User: How can an antibody grip a largely helical surface that mixes greasy side chains with acidic and polar ones? The target is a transposase family protein from Escherichia coli, possibly one domain of it.

Target: MELKKLMEHISIIPDYRQAWKVEHKLSDILLLTICAVISGAEGWEDIEDLGETHLNFLKQYGDFENGIPVHDTIARVVAGAYTLL

Starting Fv: VH: QVQLQQPGAELVMPGASVKLSCKASGYTFTKHALHWVKQRPGEGLEWIGEIMPEFDLTNDNQKFKGKATLTVDKSSSTAYMQLSSLTSEDSAVYYCARESDRRKRPAGIKYWGQGTSVTVSS VL: DIQMTQSPSSLSASLGGKVTITCKASQDIRKYLAWYQHKPGKGPRLLIHYASILQPGIPSRFSGSGSGRDYSFSISNLEPVDIATYYCLQYLGYYTFGAGTKLELK

Computed backbone of the complex, before any changes:
Amino acid sequence: MELKKLMEHISIIPDYRQAWKVEHKLSDILLLTICAVISGAEGWEDIEDLGETHLNFLKQYGDFENGIPVHDTIARVVAGAYTLL
Amino acid sequence: QVQLQQPGAELVMPGASVKLSCKASGYTFTKHALHWVKQRPGEGLEWIGEIMPEFDLTNDNQKFKGKATLTVDKSSSTAYMQLSSLTSEDSAVYYCARESDRRKRPAGIKYWGQGTSVTVSS
Amino acid sequence: DIQMTQSPSSLSASLGGKVTITCKASQDIRKYLAWYQHKPGKGPRLLIHYASILQPGIPSRFSGSGSGRDYSFSISNLEPVDIATYYCLQYLGYYTFGAGTKLELK
Repeated sequence: MELKKLMEHISIIPDYRQAWKVEHKLSDILLLTICAVISGAEGWEDIEDLGETHLNFLKQYGDFENGIPVHDTIARVVAGAYTLL
Repeated sequence: QVQLQQPGAELVMPGASVKLSCKASGYTFTKHALHWVKQRPGEGLEWIGEIMPEFDLTNDNQKFKGKATLTVDKSSSTAYMQLSSLTSEDSAVYYCARESDRRKRPAGIKYWGQGTSVTVSS
Repeated sequence: DIQMTQSPSSLSASLGGKVTITCKASQDIRKYLAWYQHKPGKGPRLLIHYASILQPGIPSRFSGSGSGRDYSFSISNLEPVDIATYYCLQYLGYYTFGAGTKLELK
């Protein structure tokens, strides 16, 4: 998989939350989620765990300035982004 | 069962390069990171780096930058580490290892090969 | 880079006794710490992950604790099979082994 091309596609998705104070960019959460699912993650807790142990990989393409969000945050943000798409 | 097969020994000349192999079986090769770890005789374990085969993406110990290069061949489920410009400091046992299974709390590195003993002749 | 200071470098203890090994990280590693047993001629064996969680099949006489920067590992009721070198590993986004602790029986 070419992560550079993936990031190009997900980075154009506007963050529906930008009017609020957010700790984790939408593009970072989508990068984490997509990479984790492709790697076989089953559920949001798995996505959080994969993020924590693979943070240096993710930082090669994402910012992750505030680390990895908790799984509930990942789930809510992804669900919100899905309804906009 | 997860298995990581490594050659038992390599004898190499100073200044040369060597490419160590690690053949994986018993799991989906692209779904787990593989690690390489060095142990010199009488010394402790030293992490060299890891590679995620799905993305061909590495996370490397800066101490080994320019010394060790990690690659994979997905079609053969085999990971490789190339050591360049060999010196006596590179004489060591080199392990490949796989990250833990999916769990609520990640466990780091869990499954280990038997190691390859590299001897750089003086 | 996160550095790990493991103490002591070697231990000598009696059968049935208890030993404690410590690892200190240069920064908060949020319990992303594992403990390994390593015997000559074999790959390391994972004993404990996330500071305190025993791997399946590991006897309860092995234990781990800690948070932040400071972590401890203990073996109680020491047995001859426990002769080995023990390592901590921090794995918060990166991987750093402690220098190891060689355990010998008296």

Reply: It must cover the nonpolar groups while finding partners for the polar groups it buries. All structures and effects described here are computed predictions, not measurements. Numbering is sequential along each chain; residues marked VH or VL are the antibody's, and the rest are the target's.

User: What does VH P106F, in CDR-H3, do?

Reply: The predicted effect is positive, making this mutant the current lead. Proline rests against target D49 and T53. Phenylalanine reaches L50, T53 and H54, and its backbone hydrogen-bonds to D49, while VH R103 gains contact with E42. The broad ring and a backbone freed from proline may both help.

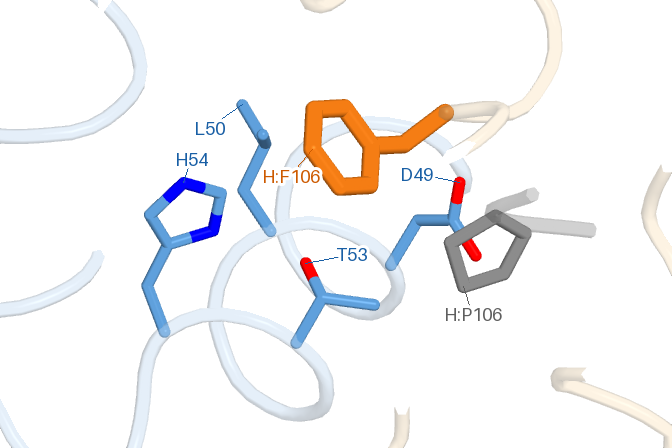
VH P106F, with the old side chain gray, the new one orange, and target D49, L50, T53 and H54 blue. In every panel, a dashed line is a polar contact in that particular model; the text goes by what most predictions agree on, which may be fewer bonds.

User: And VH L57V with VL R30Y/Y95M?

Reply: This is predicted to be severely damaging. In the lead, VH L57 of CDR-H2 sits against target L3, F57 and Y61, VL R30 of CDR-L1 forms a salt bridge with E52, and VL Y95 of CDR-L3 grazes T53. Lost nonpolar reach and charge pairing could matter, but the mutant cannot be placed reliably.

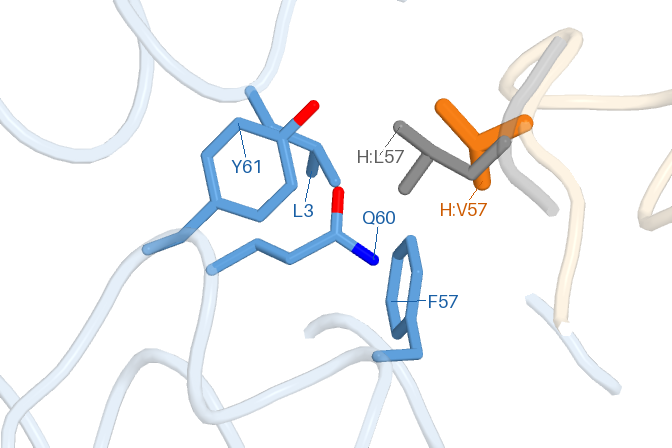
VH L57V beside target L3, F57, Q60 and Y61.

User: What about VH E99K in CDR-H3?

Reply: It is far less likely to bind, by the model. The glutamate hydrogen-bonds to target H54. No dependable complex emerges with lysine, perhaps because it cannot accept a hydrogen bond from histidine.

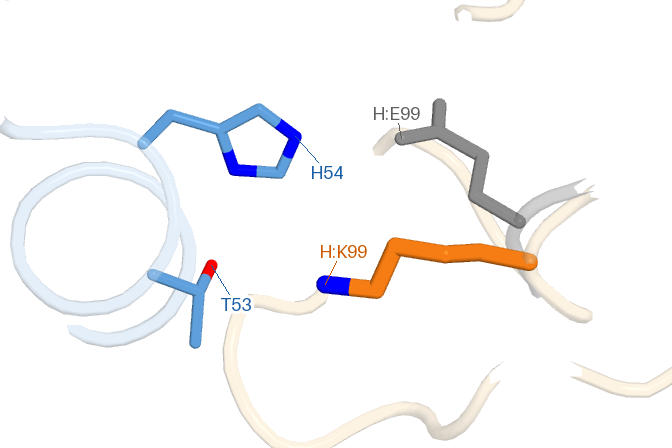
VH E99K overlaid on the lead's pose, with target T53 and H54.

User: How does VH R103L/R105N/F106M fare in that loop?

Reply: It is expected to reduce affinity. The arginines' salt bridges to target E42 and D49 vanish, and methionine leans on D49 instead of covering L50, T53 and H54. VH L57 gains contact with Q60, apparently too little to compensate.

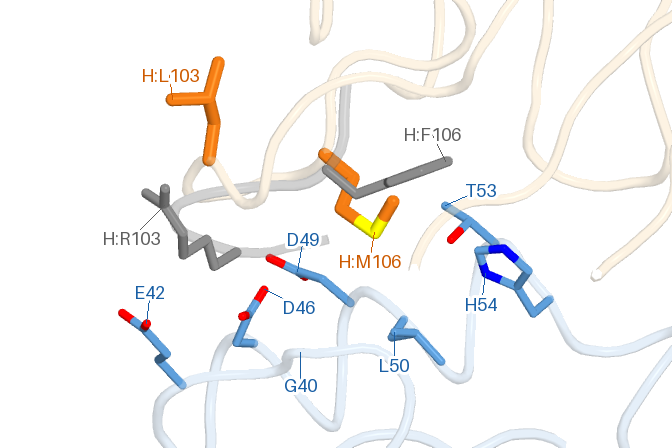
VH R103L/F106M near target E42, D49, L50, T53 and H54.

User: What happens with VH E50R in CDR-H2?

Reply: The predicted effect is strongly negative. Glutamate lies against target F57, whereas the mutant has no trustworthy placement. A longer, positive side chain may fit poorly there.

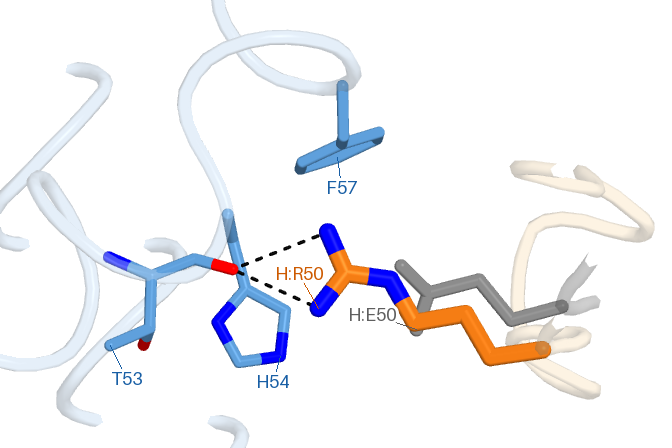
VH E50R with target T53, H54 and F57.

User: And VH F106Y with VL R30Q?

Reply: The pair is predicted to impair binding greatly. Tyrosine adds a hydroxyl to the ring that meets target L50, T53 and H54, and glutamine removes the charge paired with E52. Either could be responsible, and the modelled complex is too uncertain to tell.

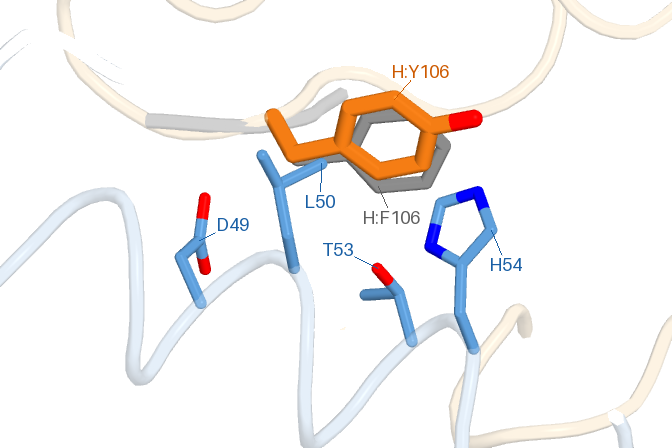
VH F106Y with target D49, L50, T53 and H54.

User: What does VH E50K give?

Reply: A large drop in affinity is expected. The glutamate touching target F57 is again replaced by a long cation, and again no convincing complex forms. This suggests a problem of charge or length.

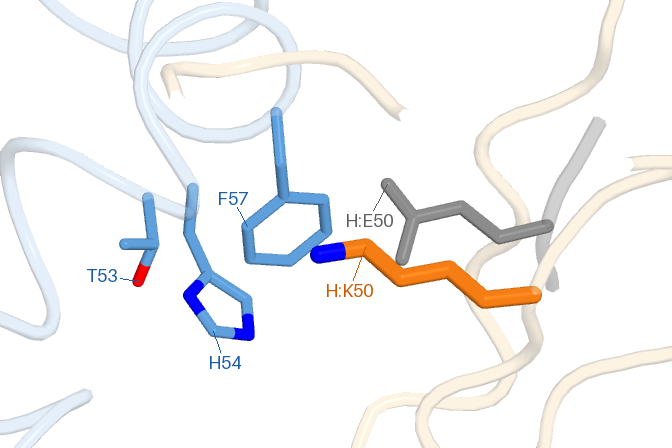
VH E50K beside target T53, H54 and F57.

User: How about VH K31R/E99R?

Reply: By the model, this mutant is much less likely to bind. VH K31 in CDR-H1 only brushes target I38, while VH E99 bonds to H54. The new geometry is uncertain, but VH E99K makes charge reversal the likelier cause.

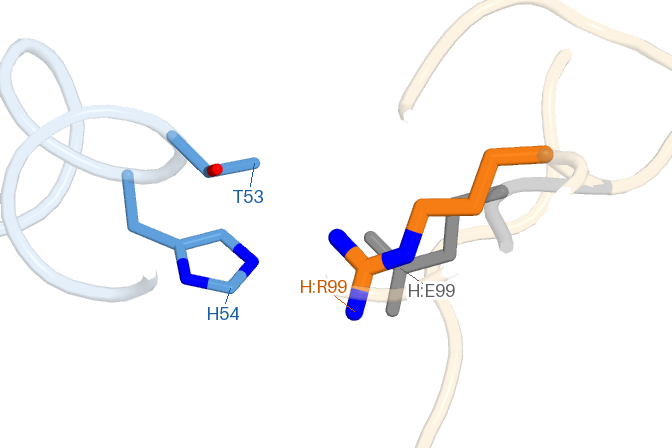
VH E99R near target T53 and H54.

User: And VH T58V/F106M with VL Y94F?

Reply: These are predicted to be damaging. In the lead, the VH T58 backbone bonds to target Q60, VL Y94 skims N56, and VH F106 covers L50, T53 and H54. Losing that ring is a plausible cost, though the mutant's contacts cannot be trusted.

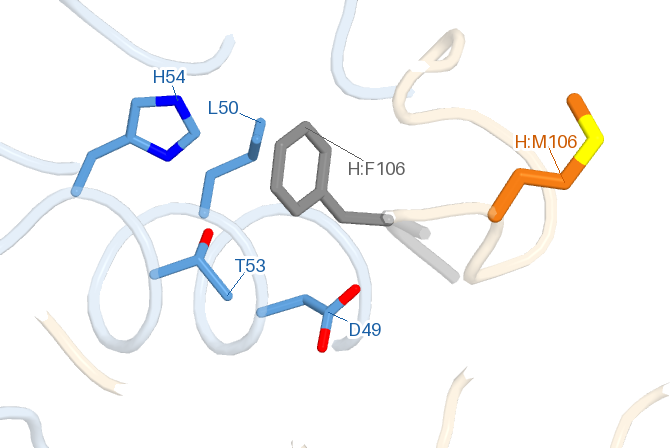
VH F106M overlaid on the lead's pose, with target D49, L50, T53 and H54.

User: What about VH R102M in CDR-H3 with VL Y95R?

Reply: The pair is expected to enhance affinity and becomes the current lead. Methionine gives up arginine's hydrogen bond to target S39 but still touches S39 and L50 and adds A41, a largely nonpolar setting that may suit it. VL R95 bonds to the backbone of T53, a residue the tyrosine only grazes. Target N56 gains contact with VH N59 and loses its bond to VL G93. Neither substitution can be credited alone.

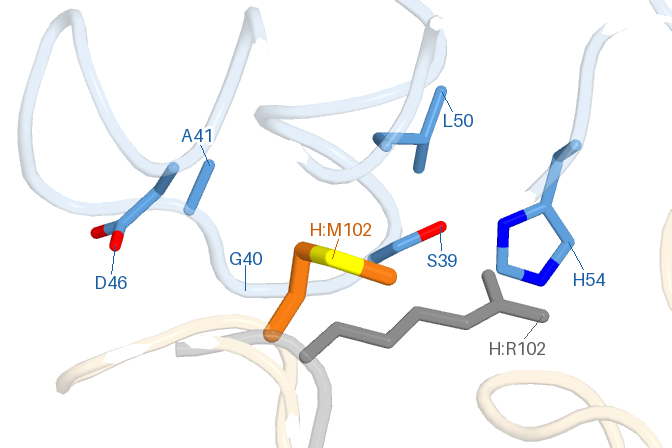
VH R102M among target S39, G40, A41 and L50.

User: And VH A33F with VL L92T/R95Y?

Reply: This set is predicted to improve binding, so it carries forward as the current lead. In CDR-H1, alanine makes no lasting contact, but phenylalanine meets target H54 and F57, plausibly filling a gap beside their rings. In CDR-L3, threonine touches E52 more lightly than leucine, and the restored tyrosine keeps the T53 backbone bond. VH M52 shifts from H54 to C35 and I38, and VH E54 also reaches I38. VH E50 eases off F57, and VH N59 loses its hydrogen bond to N56.

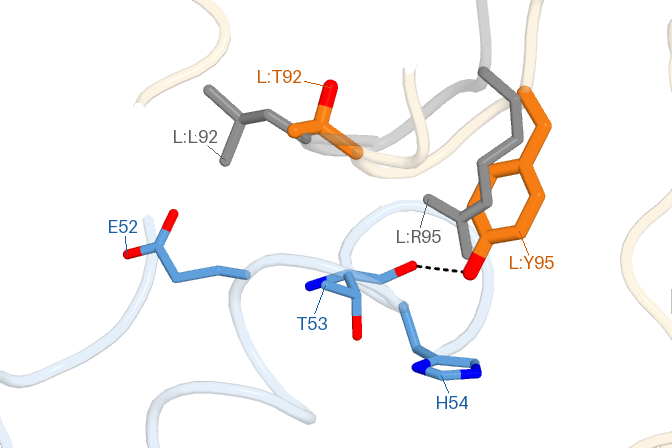
VL L92T/R95Y with target E52, T53 and H54.

User: What of VH T30D/R105S with VL G93D?

Reply: The predicted effect is negative. VL D93 gains a hydrogen bond to target N56, but VH D30 loses a faint touch on I38 and VH S105 gives up the D49 salt bridge. VH M52 also leaves C35 and I38. The losses seem to outweigh the gains.

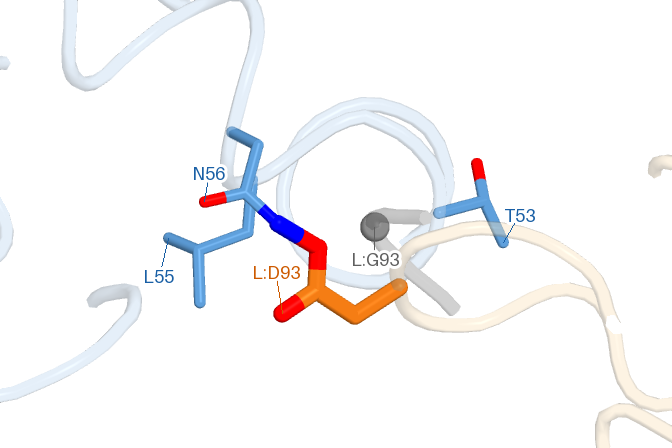
VL G93D near target T53, L55 and N56.

User: How does VH E50A/L57K compare?

Reply: It is predicted to be tolerated, with no clear gain, so the lead stays. Alanine sheds only marginal contacts with target H54 and F57. Lysine loses L3 but retains F57 and Y61, probably through its hydrocarbon stem.

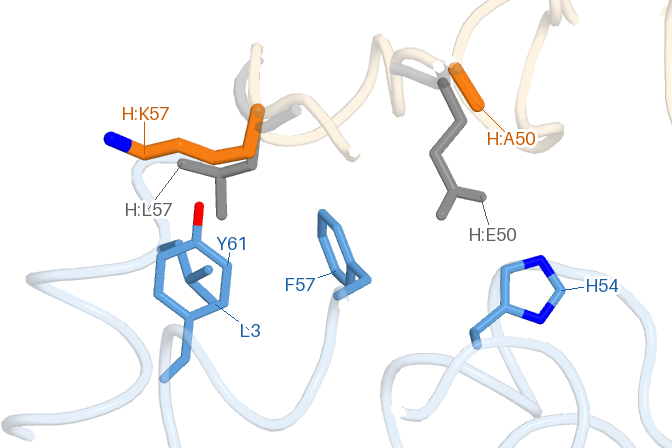
VH E50A/L57K with target L3, H54, F57 and Y61.

User: And VH R103N?

Reply: Predicted binding is about the same, and the lead is kept. Asparagine trades the salt bridge with target E42 for a hydrogen bond to the G40 backbone while still touching E42. VH M102 loses a backbone bond to A41. These changes appear to balance.

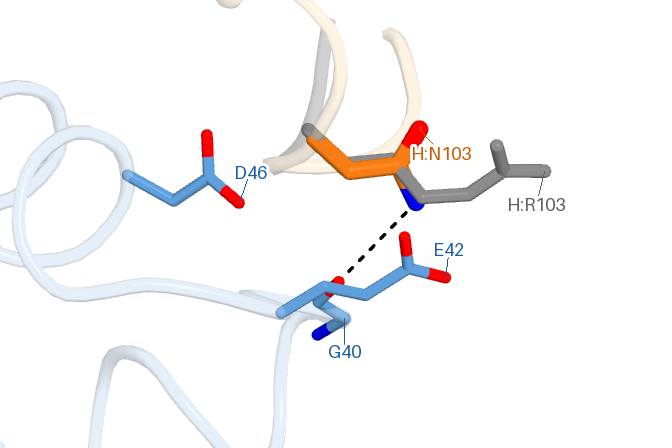
VH R103N beside target G40, E42 and D46.

User: What about VH L57I/R105G with VL Y94P?

Reply: This mutant is less likely to bind, by the model. Isoleucine preserves leucine's contacts with target L3, F57 and Y61. However, glycine forfeits the D49 salt bridge and proline the backbone bond to N56, making those two the likelier causes.

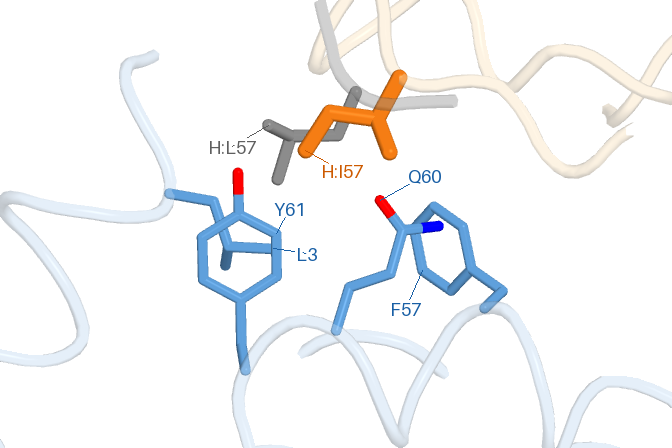
VH L57I with target L3, F57, Q60 and Y61.

User: And VH F55L/L57R/R105V?

Reply: It is expected to reduce affinity sharply. It removes the CDR-H2 ring lying on target L3, L6 and I38, introduces charge beside F57 and Y61, and takes away the D49 salt bridge. With no reliable complex, these costs cannot be separated.

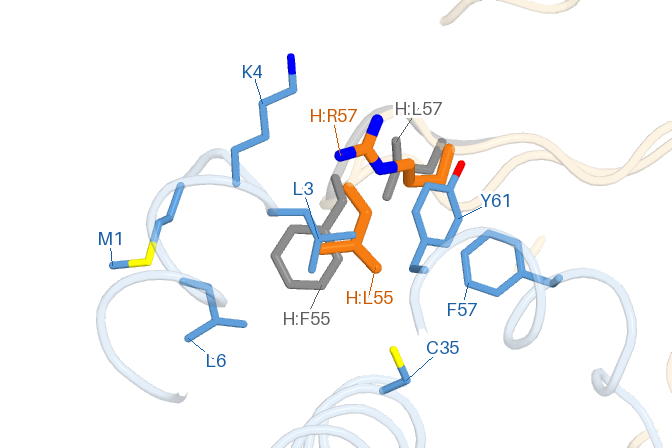
VH F55L/L57R overlaid on the lead's pose, with target L3, L6, F57 and Y61.

User: Which design is best overall, and what does this target want?

Reply: The best carries VH A33F/R102M/P106F and VL L92T. It is predicted to be far more likely to bind than the start, with moderate confidence in its interface.

Final Fv: VH: QVQLQQPGAELVMPGASVKLSCKASGYTFTKHFLHWVKQRPGEGLEWIGEIMPEFDLTNDNQKFKGKATLTVDKSSSTAYMQLSSLTSEDSAVYYCARESDMRKRFAGIKYWGQGTSVTVSS VL: DIQMTQSPSSLSASLGGKVTITCKASQDIRKYLAWYQHKPGKGPRLLIHYASILQPGIPSRFSGSGSGRDYSFSISNLEPVDIATYYCLQYTGYYTFGAGTKLELK

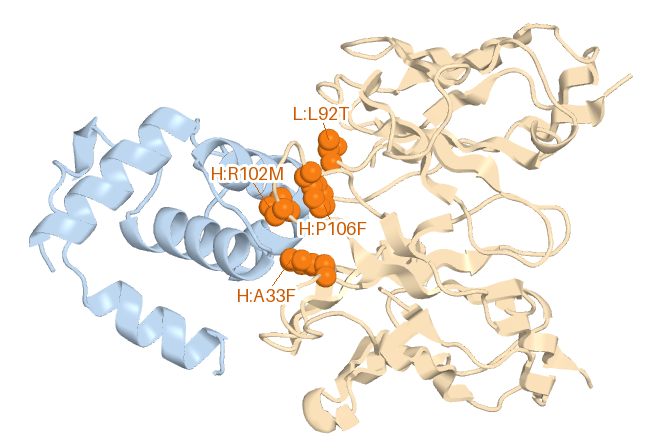
The final complex, with the target pale blue, the binder pale orange and the changed side chains as orange spheres.

The predictions favor broad nonpolar coverage: phenylalanine at VH 106 over target T53 and H54, another at VH 33 against H54 and F57, and methionine at VH 102 beside A41 and L50. Only the first is supported by a single substitution. VH M52, F55 and L57 cover the patch around target L3, I38 and F57, although lysine appears acceptable at VH 57.

Among polar contacts, they favor keeping VH E99 for target H54, VL R30 for E52 and VH R105 for D49, though the evidence for both arginines comes from combined substitutions. VH 103 can be neutral and polar, and VH 50 seems not to need its acid. They argue against positive side chains at VH 50 and VH 99 and, less certainly, against methionine or tyrosine at VH 106.